# Editing a nanobody against a Planococcus AraC-type domain

Our target is the AraC-type arabinose-binding/dimerisation domain-containing protein from Planococcus.

Target sequence: MELIAAPYHLNDKAKNIQPILNVEKTKIINIQLQQGETVPEHAVDADVAIIARSGKVNFTVEGKTVEVSPQQVLYMAPLEKHSLAAVEASDLMVVQTKR

Starting nanobody, numbered sequentially along the chain: EVQLLESGGGEVQPGGSLRLSCAASGFTDSSYALSWYRQAPGKQREWVSVILKNGGTHYAESVKGRFTISRDNAKNTLYLQMSSLRAEDTAVYYCVREGYVIDDDGIRDDDYWGQGTLVTVKP

Predicted starting complex, target first:
Amino acid sequence: MELIAAPYHLNDKAKNIQPILNVEKTKIINIQLQQGETVPEHAVDADVAIIARSGKVNFTVEGKTVEVSPQQVLYMAPLEKHSLAAVEASDLMVVQTKR
Amino acid sequence: EVQLLESGGGEVQPGGSLRLSCAASGFTDSSYALSWYRQAPGKQREWVSVILKNGGTHYAESVKGRFTISRDNAKNTLYLQMSSLRAEDTAVYYCVREGYVIDDDGIRDDDYWGQGTLVTVKP
Repeated sequence: MELIAAPYHLNDKAKNIQPILNVEKTKIINIQLQQGETVPEHAVDADVAIIARSGKVNFTVEGKTVEVSPQQVLYMAPLEKHSLAAVEASDLMVVQTKR
Repeated sequence: EVQLLESGGGEVQPGGSLRLSCAASGFTDSSYALSWYRQAPGKQREWVSVILKNGGTHYAESVKGRFTISRDNAKNTLYLQMSSLRAEDTAVYYCVREGYVIDDDGIRDDDYWGQGTLVTVKP
């Protein structure tokens, strides 16, 4: 059992992108972005679930844009290309499950 | 290669002003968020301000209203205009290009740092 801290960094940083769990088939990345920060288009060979702890982020996935906030979970299939644009200061958990 | 060279530091009285500059090379500055950080003696580095790719700006609460970040695209230069300086603003100030690396292990921060310029606010 491991309890992993993922503290809020945006009082002191413009962005913070840290892998917080990396075990056999599961990775969790904490992505924190100030308003207007972006993450460029990329893809990952895994099932991806996006969970917002706070804020609002526009995800563009294969040319379609959706807004992710704490009221939604975004799922992306392996190798779907995606980029992020923070609408406001945002704190995301990215859960990647390798097939 | 990415190079960031800070200048403009020095000694100043409380309430005074300084303008820091960061000459950037090896990248197109408008393609990245550029930040100022500072580190006081014996303390951890702290974020001061950022200018985003879209030109938006953000400030740490401790400097809001006193510091102004800007960028001159013609000179490839980042600025920090500091005013109403206080003793607690004494620190080495660093220019930072914020970036990402994306590889088989995923995405993570890949930031480049300048050497820093010292600002001393006299007691």

However plausible they look, all the structures and binding effects here are computed predictions, not measurements.

## Trial 1: Y100H/D104E

So here's the deal with Y100H/D104E: it is predicted to bind worse than the baseline, our best design so far, which for now is the starting nanobody. In the binder's CDR3 loop, Tyr100 becomes a smaller, more polar ring and Asp104 a longer acid. Neither design can be placed reliably on the target, so contacts offer no explanation.

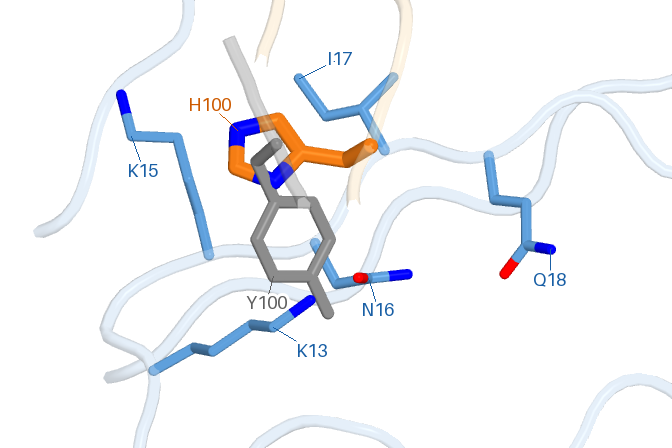
Y100H near target Lys15, Asn16 and Ile17, old binder overlaid on the new pose, with the old side chain gray, the new orange and target residues blue. Throughout, dashed lines are the polar contacts of just the one model drawn; the text follows the consensus of the predictions, so the two can differ.

## Trial 2: I107Y

With I107Y, the binder is expected to hold the target less firmly. A branched aliphatic side chain in CDR3 gives way to a bulkier aromatic one. Size may be the problem, but without a dependable pose that is a guess. We keep Ile107.

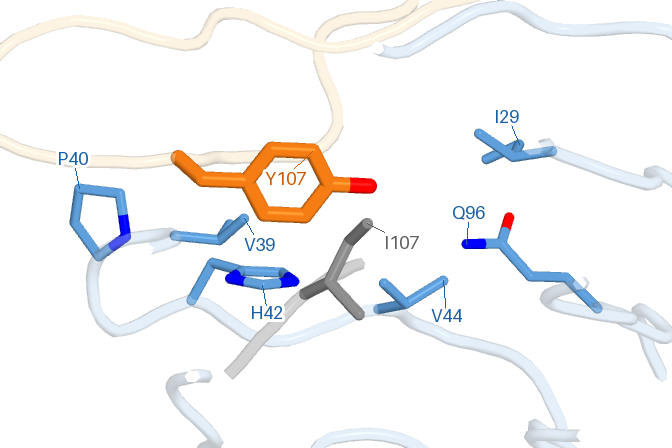
I107Y near target Ile29, Val39 and His42, old binder overlaid on the new pose.

## Trial 3: A33K

The A33K substitution reduces predicted affinity. It puts a long, positively charged side chain where CDR1 had only a methyl group. The binding geometry remains uncertain, and Ala33 stays.

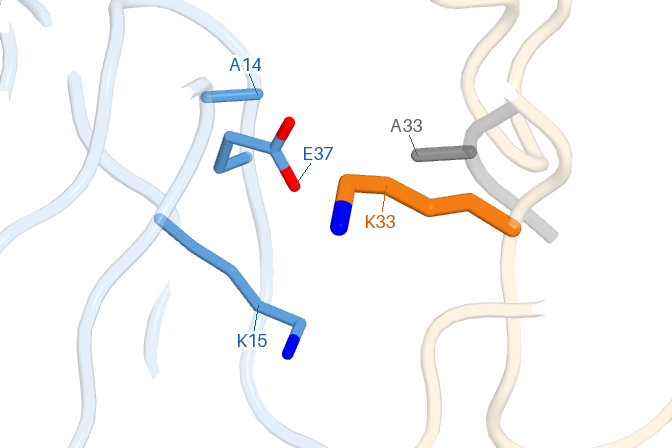
A33K beside target Ala14, Lys15 and Glu37.

## Trial 4: E98F/I102N

Per the model, E98F/I102N probably impairs recognition of the target. CDR3 trades an acid for an aromatic ring and a hydrophobic side chain for an amide. With no trustworthy pose we cannot blame either edit, and we drop both.

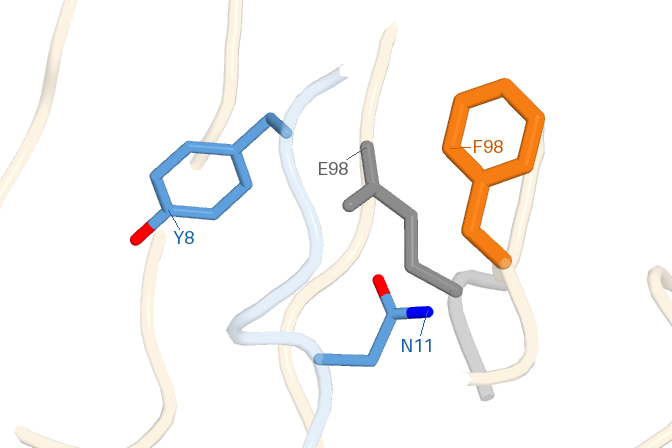
E98F near target Tyr8 and Asn11, old binder overlaid on the new pose.

## Trial 5: L52Y/Y100I

Now it is L52Y/Y100I under evaluation, and the result is a looser predicted binder than the baseline. CDR2 gains an aromatic ring while CDR3 loses one. There is still no settled interface to interpret, and the pair is set aside.

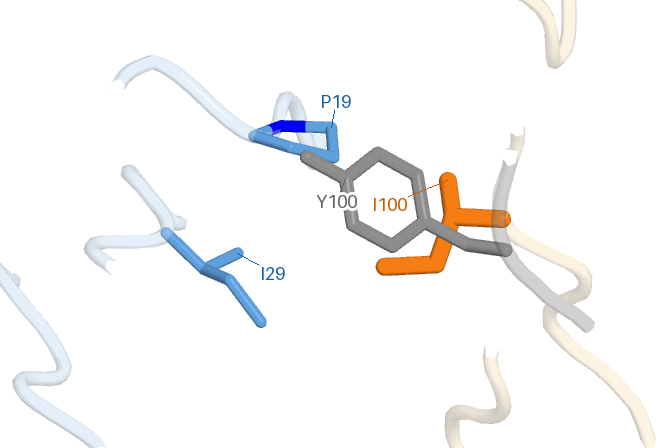
Y100I near target Pro19 and Ile29, old binder overlaid on the new pose.

## Trial 6: Y100P

The Y100P variant is built from the baseline, and it is computed to be the weaker binder. Proline removes the aromatic ring and constrains the CDR3 backbone. Either could matter, but the placement is too uncertain to say.

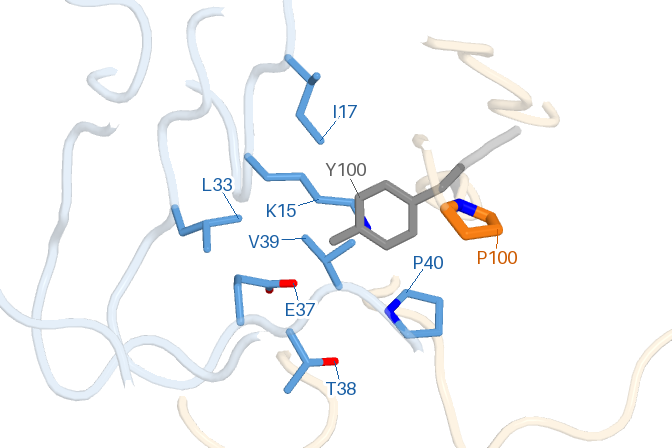
Y100P among target Lys15, Ile17 and Val39.

## Trial 7: Y100D

Here's the deal with Y100D: in the prediction, it binds worse. Aspartate is short, charged and costly to bury, which could hurt if this CDR3 position needs a nonpolar contact. That is an inference from chemistry alone, since neither pose is reliable.

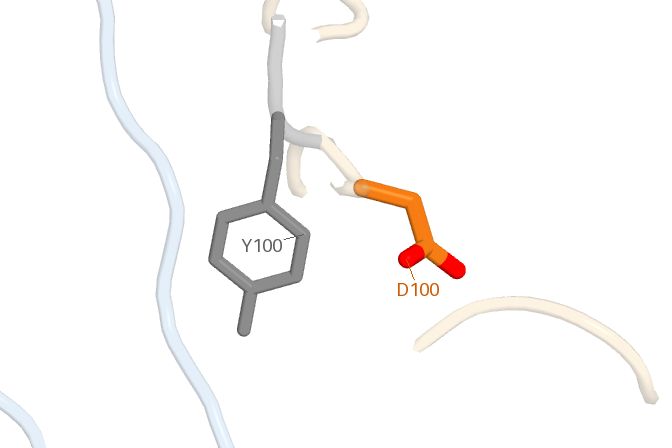
Y100D, old binder overlaid on the new pose, with no target residue near enough to draw.

## Trial 8: E98F/G99Y

With E98F/G99Y, the modelled binder holds the target less firmly. Neighbouring CDR3 positions both become aromatic, sacrificing a charge and glycine's flexibility. Crowding is conceivable, though we have no credible contacts to check.

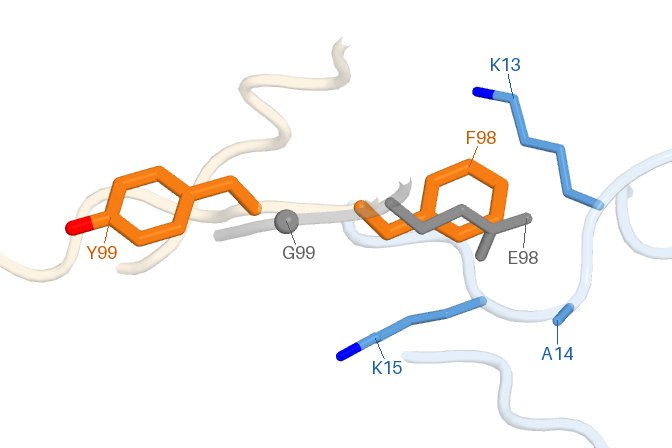
E98F/G99Y beside target Lys13, Ala14 and Lys15.

## Trial 9: D105E/I107T

The D105E/I107T edits reduce computed affinity. In CDR3, one lengthens an acid and the other makes a hydrophobic position smaller and more polar. The pose is unresolved, and we cannot separate their effects.

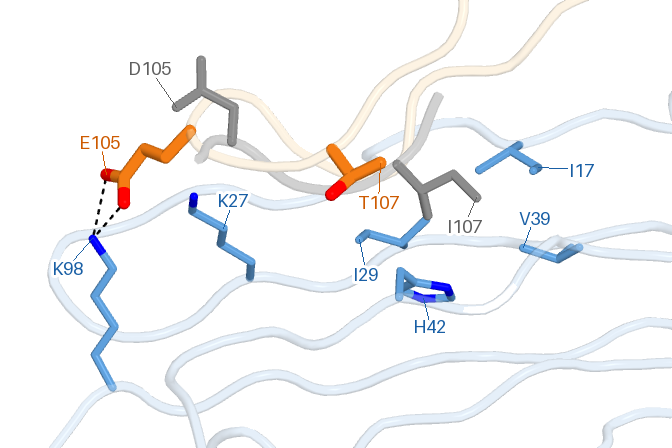
D105E/I107T near target Ile17, Ile29, Val39 and His42.

## Trial 10: E98F

According to the model, E98F probably impairs recognition. We have seen this CDR3 edit with partners, and now it is unfavorable alone, although no dependable contacts tell us why. The starting nanobody remains our baseline.

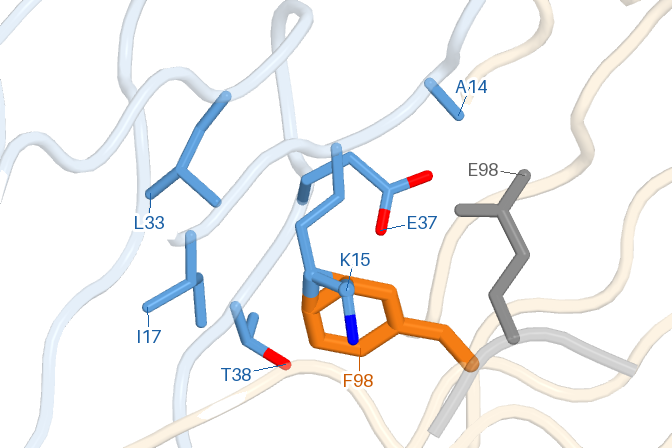
E98F near target Ala14, Lys15 and Ile17.

## Trial 11: L52V/Y100I

Now it is L52V/Y100I under evaluation, and the result is predicted to bind far more tightly than the baseline. We also get a pose we can read. In the binder's CDR2, Val52 rests against target Gly36 and Glu37. In CDR3, Ile100 nestles against the target's strand residues Lys15, Ile17 and Val39, whose hydrocarbon portions plausibly suit a branched, nonpolar side chain.

Compare L52Y/Y100I, which differs only at position 52. With Ile100 present, valine is clearly preferred to tyrosine, perhaps because a compact residue lets CDR2 approach the strand. Neither L52V nor Y100I is tested alone, so they share the credit, and both enter the new baseline.

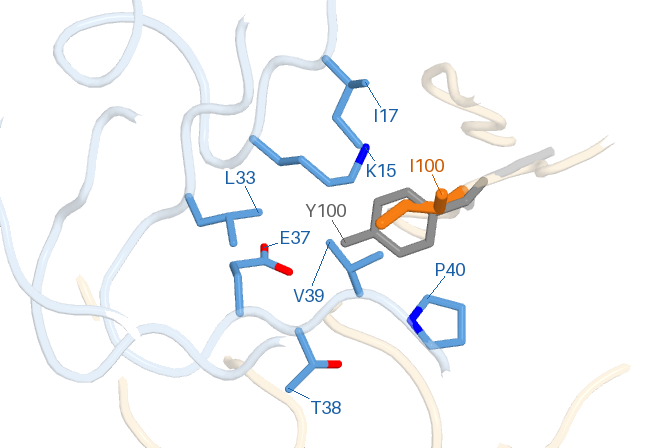
Y100I among target Lys15, Ile17 and Val39.

## Trial 12: D29I/E98L

The D29I/E98L variant is built from that baseline, and it is the stronger predicted binder. Position 29, in CDR1, has no consistent target contact before or after. In CDR3, Glu98 gives up a salt bridge to target Lys15, and Leu98 leans on target Ala14 instead.

Elsewhere, binder Trp47 picks up target Asn11 and binder His58 picks up target Gln34, while binder Asp109 loses its packing with target Ile17 and its hydrogen bond to that residue's backbone. The new packing may outweigh the lost polar interactions, but we cannot assign the gain to one edit. Both carry forward.

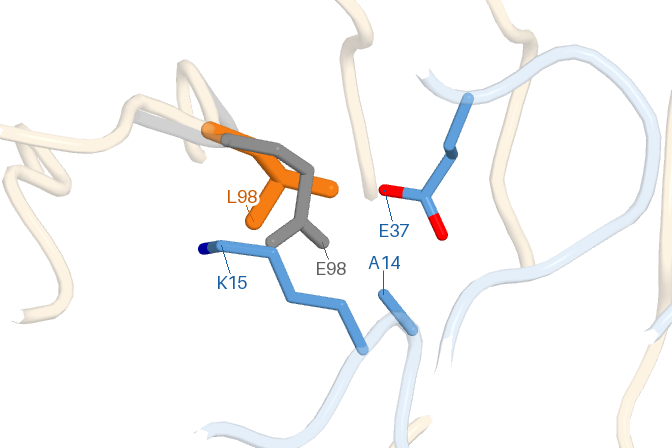
E98L beside target Ala14, Lys15 and Glu37.

## Trial 13: L98I/I107L

So here's the deal with L98I/I107L: it is predicted to bind far worse. In the baseline's CDR3, Leu98 meets target Ala14, and Ile107 lies against target Ile17 and Ile29. After the swap, the binder has no reliable placement. Leucine and isoleucine are isomers that branch at different carbons, so shape seems to matter at one or both positions. We keep the baseline.

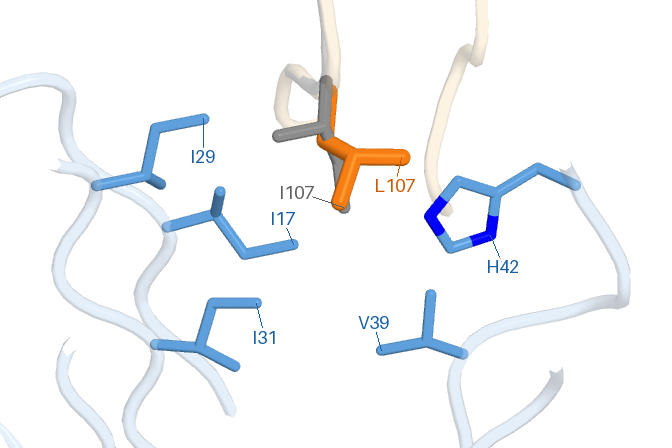
I107L near target Ile17, Ile29, Ile31 and Val39.

## Trial 14: H58L

With H58L, the binder is expected to hold the target much less firmly. His58, in CDR2, sits against target loop residues Gln34 and Gln35 and hydrogen-bonds to the Gln35 backbone. Leucine's side chain cannot make that bond, and the pose becomes uncertain. A purely nonpolar group may be a poor neighbour for this polar loop, and the edit is dropped.

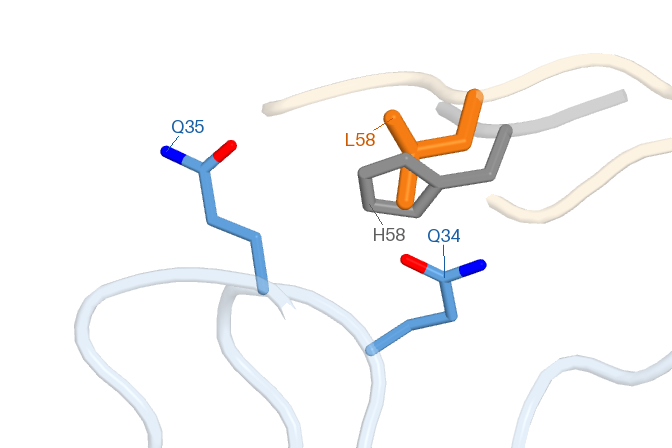
H58L beside target Gln34 and Gln35.

## Trial 15: G99Q

The G99Q substitution reduces modelled affinity. Gly99, in CDR3, uses its backbone to hydrogen-bond with target Lys15, whereas Gln99 only grazes that residue. Target Ala14 also loses its backbone hydrogen bond with binder Tyr37 and its packing with binder Leu98. Adding a side chain probably disturbs a close fit along this stretch, so Gly99 stays.

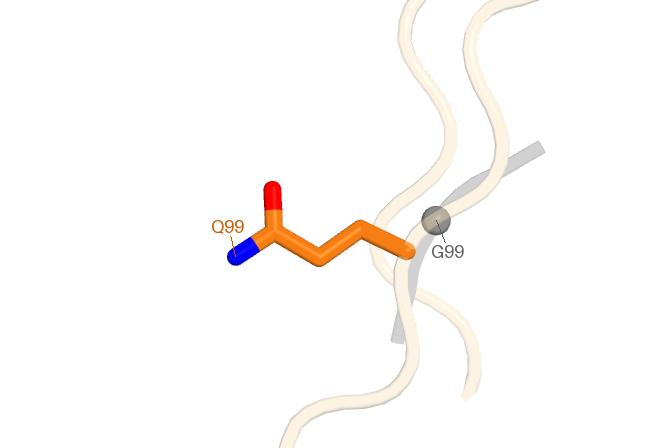
G99Q, with no target residue near enough to draw.

## Trial 16: H58T

Per the model, H58T probably enhances recognition. Yet Thr58 only brushes target Gln34 and Gln35, and the histidine's hydrogen bond is gone. The gains appear in the binder's framework: Tyr37 settles against target Lys13 and Ala14, and Trp47 exchanges its contact with target Asn11 for a backbone-to-backbone hydrogen bond with target Asp12.

So losing the histidine's bond cannot by itself explain the leucine result. Perhaps small, polar threonine is tolerated beside the glutamines while letting the framework seat more closely. Thr58 joins the baseline.

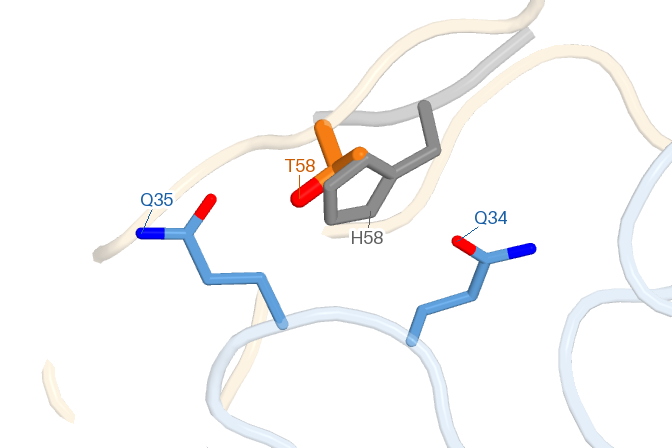
H58T beside target Gln34 and Gln35.

## Trial 17: I102Y/R108Q

Now it is I102Y/R108Q under evaluation, and the result is a far looser predicted binder. In the baseline's CDR3, Ile102 fits against target Pro40 and His42, while Arg108 just skims target Ile17. The variant cannot be placed with confidence. Tyrosine may be too bulky, but the loss of arginine's charge could also matter. We keep neither.

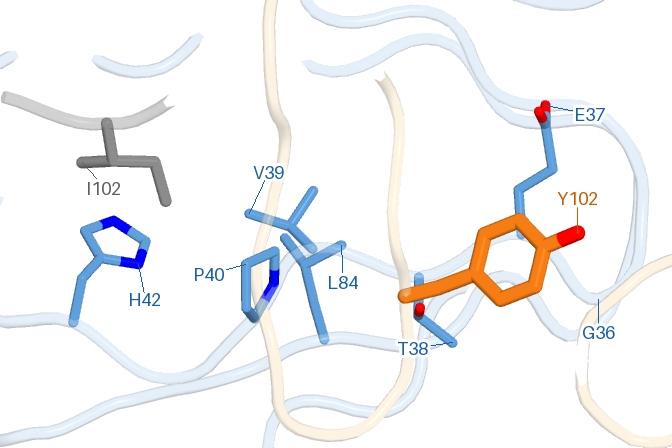
I102Y near target Val39, Pro40 and His42, with the variant overlaid on the earlier design's pose.

## D29I/L52V/H58T/E98L/Y100I together

The best design in the series carries these edits. It is predicted to bind far better than the start, with a confidently modelled interface.

Final sequence: EVQLLESGGGEVQPGGSLRLSCAASGFTISSYALSWYRQAPGKQREWVSVIVKNGGTTYAESVKGRFTISRDNAKNTLYLQMSSLRAEDTAVYYCVRLGIVIDDDGIRDDDYWGQGTLVTVKP

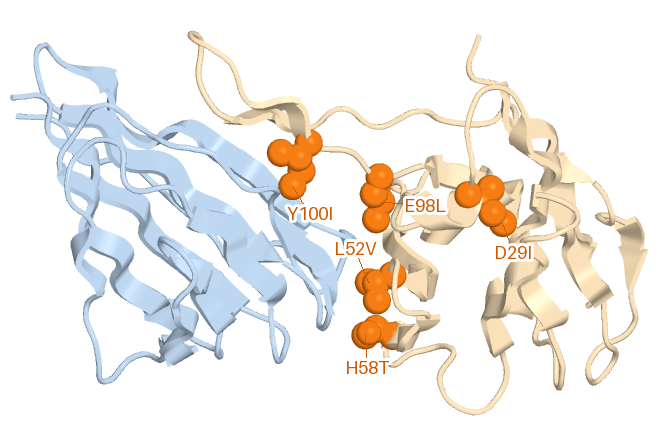
The whole final complex, target pale blue and binder pale orange, with side chains that differ from the start as orange spheres.

## What this target wants from a binder

The predictions favor aliphatic side chains of the right shape along CDR3. Binder Leu98 meets target Ala14, Ile100 and Ile107 share the target's hydrophobic patch around Ile17 and Val39, and Ile102 covers target Pro40 and His42. Target Lys15 is another focus, forming salt bridges with binder Asp109 and Asp111 and a hydrogen bond with the backbone of binder Gly99.

In CDR2, they favor compact residues: Val52 against target Gly36 and Glu37, and polar Thr58 beside the target's glutamines. The framework aromatics Tyr37 and Trp47 engage the target loop from Asp12 to Ala14.

They argue against tyrosine at binder position 52, leucine at 58 and replacing Gly99. Aromatic rings at 98, 102 or 107 also fare poorly, though that evidence comes from paired edits or uncertain poses. And treat even leucine–isoleucine swaps with care, because keeping a side chain hydrophobic does not guarantee keeping the predicted fit.